Side-chain substitutions in a minibinder against an SCP2 domain-containing protein

The starting design was a helical minibinder of 94 residues that laid its second, third and fourth helices against an SCP2 domain-containing protein from unclassified Candidatus Melainabacteria. All structures and outcomes described here were predicted by computation, and none was measured.

Target sequence: MDDSIKVDIEGNLYFEGQKLTHDKIIEFFKKLDFEKVDDKTYQLKWQNNNQTQRINIIPEDTIFIIKDVVKESNEIKLVINDETMEKLETSTLEFNGNIPYALIKRGRIKARFNRHAAFKLGEVMLGS

Starting binder sequence: SMTLEERLKRLKELKRELQEAVEAMEKAGKGEKKAAYERLDKAIIEFLDELMAYMDQAKAEGKSSEEINEVVARIFQGILFRIIRLVRKYQREQ

A model of the two together, with the target as the first chain:
Amino acid sequence: MDDSIKVDIEGNLYFEGQKLTHDKIIEFFKKLDFEKVDDKTYQLKWQNNNQTQRINIIPEDTIFIIKDVVKESNEIKLVINDETMEKLETSTLEFNGNIPYALIKRGRIKARFNRHAAFKLGEVMLGS
Amino acid sequence: SMTLEERLKRLKELKRELQEAVEAMEKAGKGEKKAAYERLDKAIIEFLDELMAYMDQAKAEGKSSEEINEVVARIFQGILFRIIRLVRKYQREQ
Repeated sequence: MDDSIKVDIEGNLYFEGQKLTHDKIIEFFKKLDFEKVDDKTYQLKWQNNNQTQRINIIPEDTIFIIKDVVKESNEIKLVINDETMEKLETSTLEFNGNIPYALIKRGRIKARFNRHAAFKLGEVMLGS
Repeated sequence: SMTLEERLKRLKELKRELQEAVEAMEKAGKGEKKAAYERLDKAIIEFLDELMAYMDQAKAEGKSSEEINEVVARIFQGILFRIIRLVRKYQREQ
């Protein structure tokens, strides 16, 4: 039986159909280095006693959510829902309708801007 | 400033306490569950903080994702989902 973590549209984690609520465990899952294995699935794979184990991560849309945007000097910074901050690479911006997305984690992971962050992105881009 | 070897030693010590806290929680009777959970919660936080610090330092020192994941897998060896289920069970019973 494969163990699966599902991620809802807001970035909340679910195991066995129930929301994870322990903040430290949630933080740990978001720190793991996932690999995209198909259009809908990411995996964490590791060796355990001569067997490869895997944990499937199945997002409804994206694993990570950009929850805020701030401008610092000449850079636009993304506040991500794993409590990290990184520079926006503007060439990676894509829009699906009114919803912006960018690549994060050194261009490896697609992330969705939440409503607040999308508004802040518009403000920062227009005010430059 | 700890070396990776010193962090691994500390991780092994924290893992022992986490395993004991998990076992105590699994065996706790009705009047013992709150204390067992407080012990488990503390053990989870301390262990995961140190594990994430190990992961950060290992990455900064040039260890590959594969090397880091192998340490994580060896340490967790099936206990991760036990912890998730125990936390969930306790929270529902409150």

The binder's second helix followed the target helix bearing Lys24, Ile25, Phe28 and Lys31. Its third helix and the following loop reached the target's strand residues Trp46 and Asn48, while its fourth covered the target's Phe15 and nearby loop. Each candidate altered only the binder and was compared with the running best, initially this design.

The first candidate combined Phe76Leu and Arg88Lys. Phe76 had rested on the target's Phe28, while Arg88 met Phe15, Glu16 and Gln18. Under these substitutions, predicted affinity barely moved, and the starting design stayed. Both replacements kept the same partners, including the salt bridge to Glu16, as suited such conservative changes.

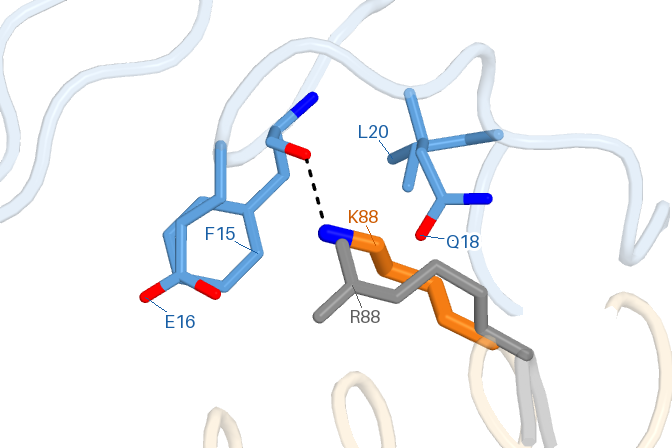
Arg88Lys near Phe15, Glu16 and Gln18, with the old side chain gray, the new one orange and target residues blue. Throughout, dashed lines are the polar contacts of just the one model drawn; the text follows the consensus of the predictions, so the two can differ.

Phe76Asn was then tried alone, again removing the ring beside the target's Phe28. Its effect was to raise predicted affinity, and it became the running best. Asn76 lay against the target's Trp46 instead. Reaching this tryptophan may have mattered, since small gains in packing elsewhere had also appeared with Leu76, without benefit.

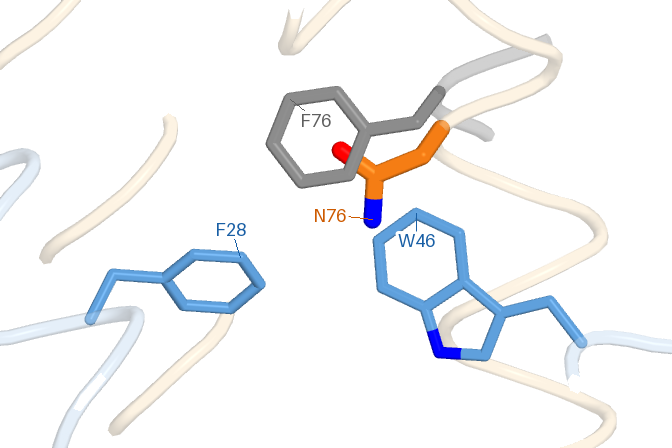
Phe76Asn with the target's Phe28 and Trp46.

Asp56Asn and Arg74Lys replaced a salt-bridge partner of the target's Lys31 and a residue that grazed Asn48. Should the binder carry both, its affinity was expected to fall, so they were dropped. Neither new residue held a steady contact. The lost charge pair was a plausible cause, though it was not isolated.

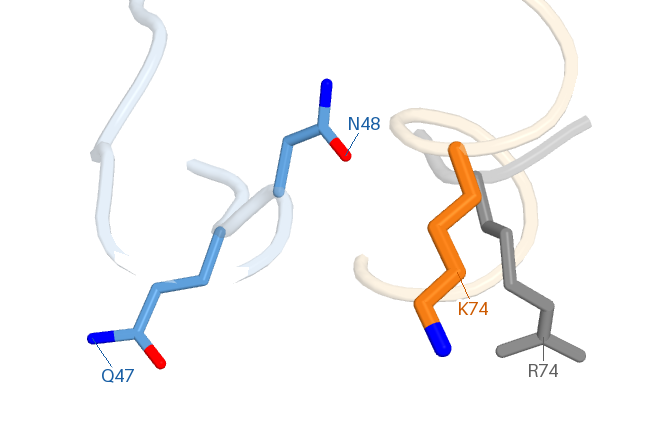
Arg74Lys with the target's Gln47 and Asn48.

Next came Gln77Met and Arg88Leu. Gln77, in the binder's loop, only brushed the target's Asn48, while Arg88 engaged Phe15, Glu16 and Gln18. In a word, the prediction was better, and both were carried forward. Met77 spread across the target's Trp46, Gln47, Asn48 and Gln51, and Leu88 gave up the salt bridge but nestled against Phe15, Gln18 and Leu20. Added nonpolar burial probably outweighed the lost charge pair.

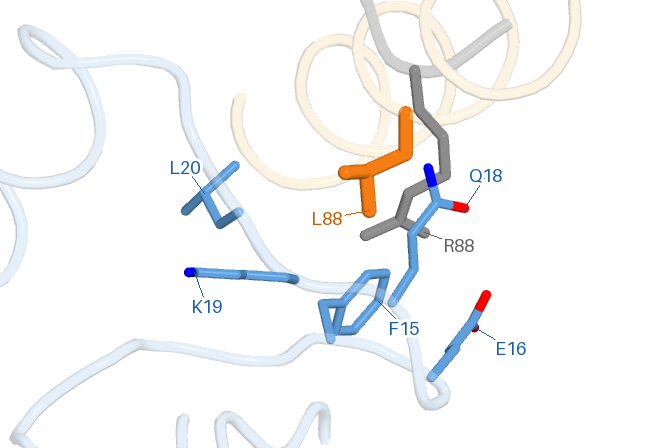
Arg88Leu with the target's Phe15, Glu16, Gln18 and Leu20.

Asn69Met, Asn76Leu, Met77Tyr and Arg85Ile were introduced together. Asn69 had hydrogen-bonded to the target's Trp46 and the Lys45 backbone, Asn76 and Met77 had shared Trp46, and Arg85 had paired with Asp3 and Glu16. The set was predicted to be strongly unfavorable and was discarded. Met69 found nonpolar partners, but Leu76 turned to Phe28, and Tyr77 and Ile85 scarcely reached the target. Losing strand coverage and salt bridges together probably explained the large decline.

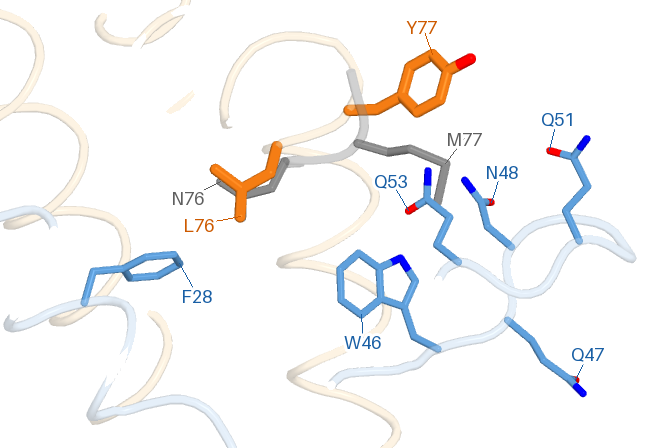
Met77Tyr and Asn76Leu with the target's Phe28, Trp46, Asn48 and Gln53.

Phe81Val and Gln91Glu altered a ring lying among the target's Asp3, Ile5, Phe15, Phe29 and Ile55, and a hydrogen-bond partner of Thr21. With both, the modelled complex was about as stable as before, and the running best stood. Val81 retained Asp3, Phe15 and Ile55, and Glu91 kept the hydrogen bond, apparently preserving what mattered.

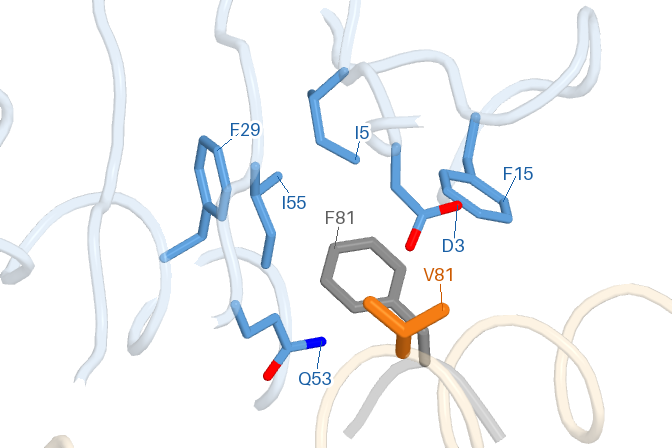
Phe81Val with the target's Asp3, Ile5, Phe15, Phe29 and Ile55.

Phe81Val was next made alone, taking the ring from that same patch. Under this substitution, predicted affinity stayed roughly level, and it was not adopted. Valine again lost the target's Ile5 and Phe29, but the binder's Gly78 backbone gained a hydrogen bond to Gln53, perhaps in compensation.

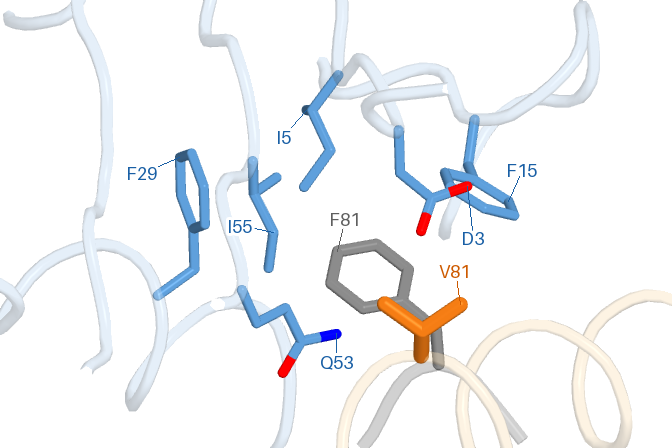
Phe81Val with the target's Ile5, Phe15, Phe29 and Gln53.

Ala73Ile and Phe81Arg changed the small residue against the target's Trp46 and the ring over Phe15 and Ile55. Their effect was to lower predicted affinity, and neither was kept. Ile73 touched more of the strands, but the binder's Val72 and Asn76 left Trp46. Arg81 paired with the target's Asp3 while losing Ile5, Phe29 and Ile55. Crowding at the tryptophan or charge on a nonpolar patch could have been responsible.

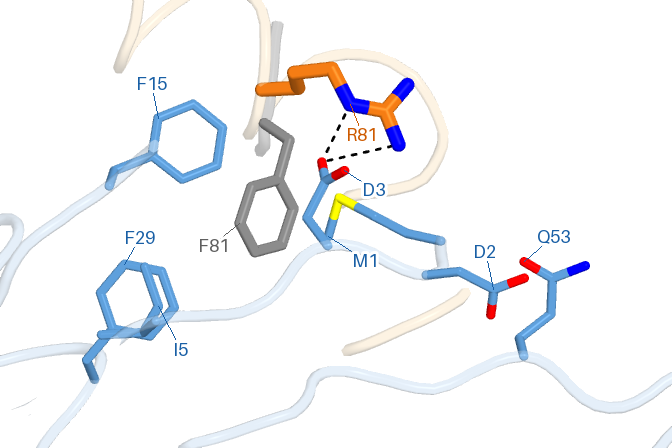
Phe81Arg with the target's Asp3, Ile5, Phe15 and Phe29.

Another candidate comprised Ile44Gln, Asp49Tyr, Ala73Met and Asn76Tyr. Ile44 had touched the target's Ile25, Asp49 had paired with Lys24, and the other two had met Trp46. Should the binder carry all four, its affinity was expected to fall, so the running best remained. Gln44 made only glancing contact, Tyr49 held none, and Tyr76 faced Phe28. Met73 added the target's Leu32 and Leu44, seemingly too little to offset those losses.

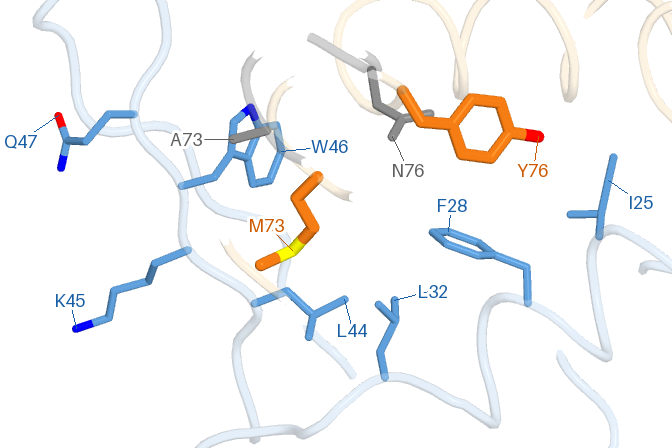
Ala73Met and Asn76Tyr with the target's Phe28, Leu32, Leu44 and Trp46.

Gln91Glu alone placed a charge on the partner of the target's Thr21. In a word, the prediction was neutral, and glutamine stayed. The hydrogen bond persisted, presumably because either side chain can accept one from a threonine hydroxyl.

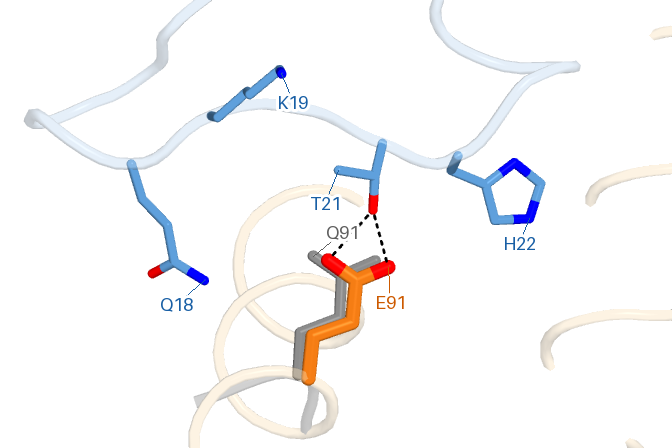
Gln91Glu with the target's Thr21 and His22.

Met77Thr shortened the side chain spanning the target's Trp46, Gln47, Asn48 and Gln51. It was predicted to be unfavorable and was set aside. Threonine merely skimmed Asn48. This isolated change supported a role for methionine, whose flexible nonpolar chain seemed to fit where glutamine, tyrosine and threonine made little contact.

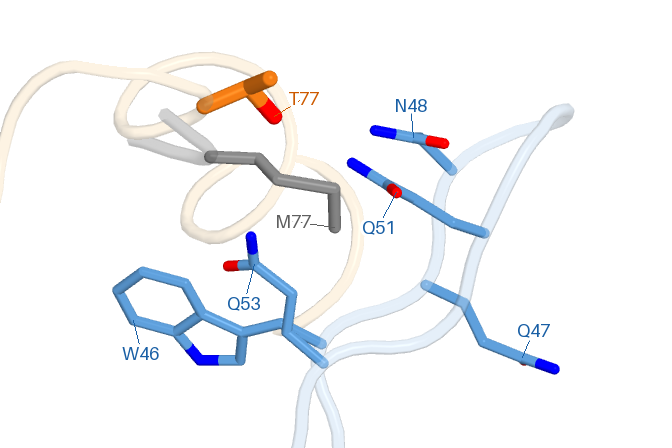
Met77Thr with the target's Trp46, Gln47, Asn48 and Gln51.

Leu51Ile and Ala73Tyr altered residues touching the target's Phe28 and Trp46, respectively. With both, the modelled complex was less stable, and they were not retained. Ile51 kept its contact. Tyr73 stretched along the strands and hydrogen-bonded to the target's Gln51, but the binder's Met77 lost Trp46, suggesting that the ring competed with a useful neighbour.

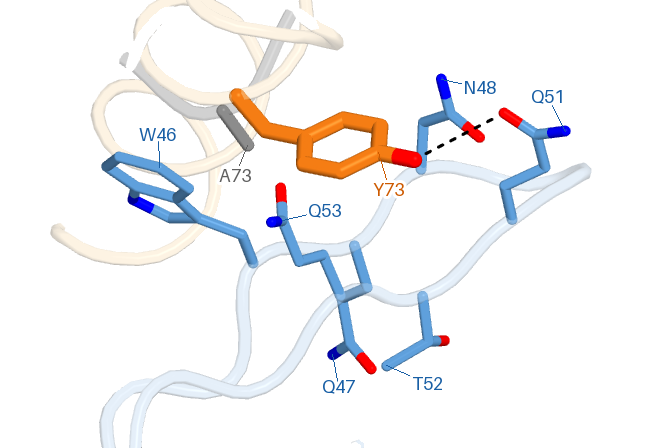
Ala73Tyr with the target's Trp46, Asn48, Gln51 and Gln53.

Met25Gln, Ile75Phe, Asn76Met and Phe81Val were then combined. The first two positions had no steady target contact, Asn76 touched Trp46, and Phe81 covered the Phe15 patch. Under these substitutions, predicted affinity moved upward, and this became the running best. Met76 touched both Phe28 and Trp46 of the target, and Val81 behaved as before. Since valine alone had been neutral, bridging the two rings was an attractive explanation, although Gln25 and Phe75, still away from the target, might have acted through the fold.

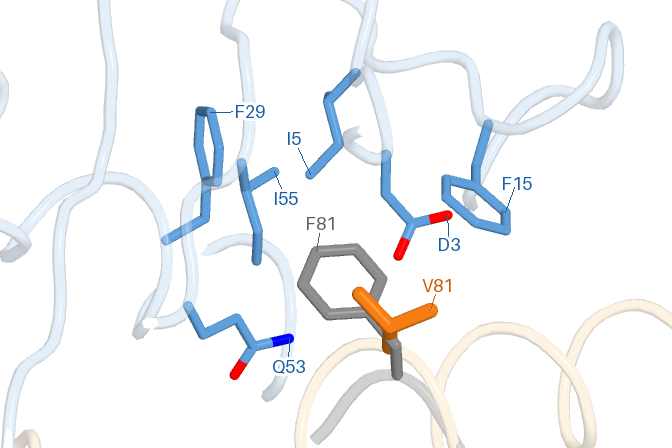
Phe81Val with the target's Asp3, Phe15, Gln53 and Ile55.

Leu48Phe, Asp49Pro, Val87Met and Leu88Tyr followed. Leu48 had contacted the target's Lys24, Ile25 and Phe28, Asp49 had paired with Lys24, Val87 had met His22, and Leu88 had covered Phe15, Gln18 and Leu20. Their effect was to lower predicted affinity, and they were dropped. Met87 added Ile25, but Phe48 lost Lys24, Pro49 forfeited the salt bridge, and Tyr88 kept only Gln18. These losses, or proline straining the helix, could have accounted for the decline.

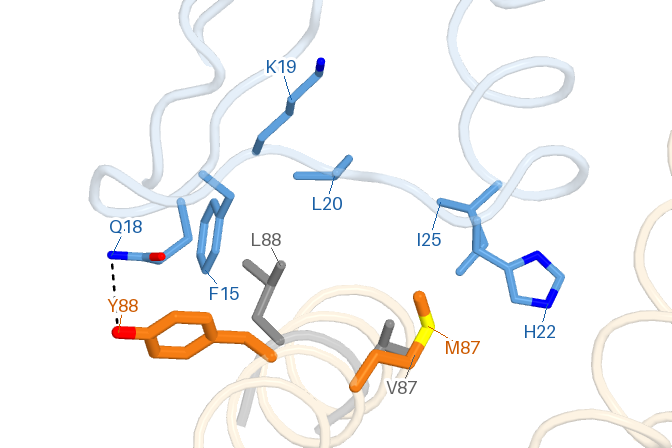
Leu88Tyr and Val87Met with the target's Phe15, Gln18, Leu20, His22 and Ile25.

Val72Asn and Leu88Met changed residues against the target's Trp46 and its Phe15 patch, respectively. Should the binder carry both, its affinity was expected to hold about steady, so the running best was unchanged. Both kept their partners, suggesting that methionine could stand in for leucine and that position 72 tolerated a small polar group.

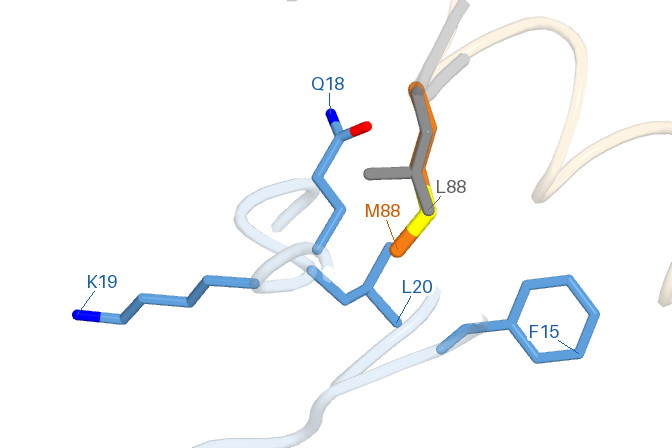
Leu88Met with the target's Phe15, Gln18 and Leu20.

Asp41Lys, Val72Ala, Ile83Glu and Ile84Val were made together. Asp41 had hydrogen-bonded to the target's His22, Val72 had touched Trp46, and both isoleucines had met Ile25, with Ile84 also on Phe15. The prediction was far worse, and the set was rejected. The binder shifted on the target, Lys41 lost the hydrogen bond, Ala72 and Met76 left Trp46, and Val84 lost Ile25. Glu83 brought a charge against Leu20 and Ile25, a likely burden, though the shift obscured individual causes.

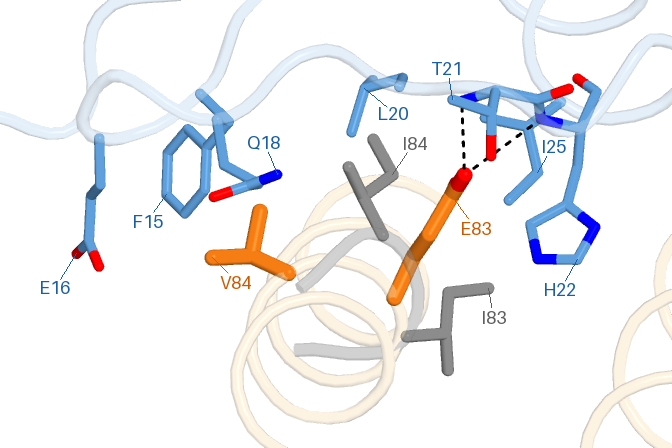
Ile84Val and Ile83Glu near the target's Phe15, Leu20 and Ile25, with the old binder laid onto the new pose.

The best design overall carried Met25Gln, Ile75Phe, Phe76Met, Gln77Met, Phe81Val and Arg88Leu. It was predicted to bind far better than the start, with a confidently modelled interface.

Final binder sequence: SMTLEERLKRLKELKRELQEAVEAQEKAGKGEKKAAYERLDKAIIEFLDELMAYMDQAKAEGKSSEEINEVVARFMMGILVRIIRLVLKYQREQ

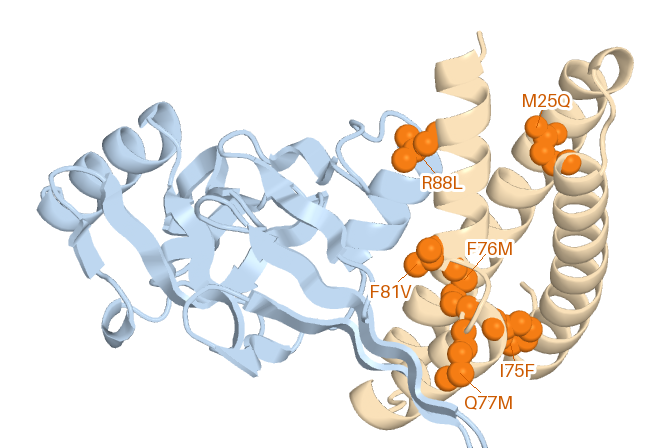
The final complex, with the target pale blue, the binder pale orange and side chains that differ from the start as orange spheres.

The predictions favored a binder that covered the target's aromatic residues with mostly medium-sized nonpolar side chains. Methionine at binder position 77 lay along the Trp46 strand, methionine at 76 bridged Trp46 and Phe28, and alanine at 73 left room for them. Around the target's Phe15, valine or phenylalanine served at 81 and leucine or methionine at 88. Binder residues Ile44, Leu48, Ile83 and Ile84 covered the target's Ile25, while Asp49, Asp56 and Arg85 supplied salt bridges to Lys24, Lys31 and the Asp3 and Glu16 pair. Although the evidence came from combined substitutions, the predictions argued against removing those salt bridges, enlarging position 73, placing tyrosine at 76, 77 or 88, or introducing charge at 81 or 83.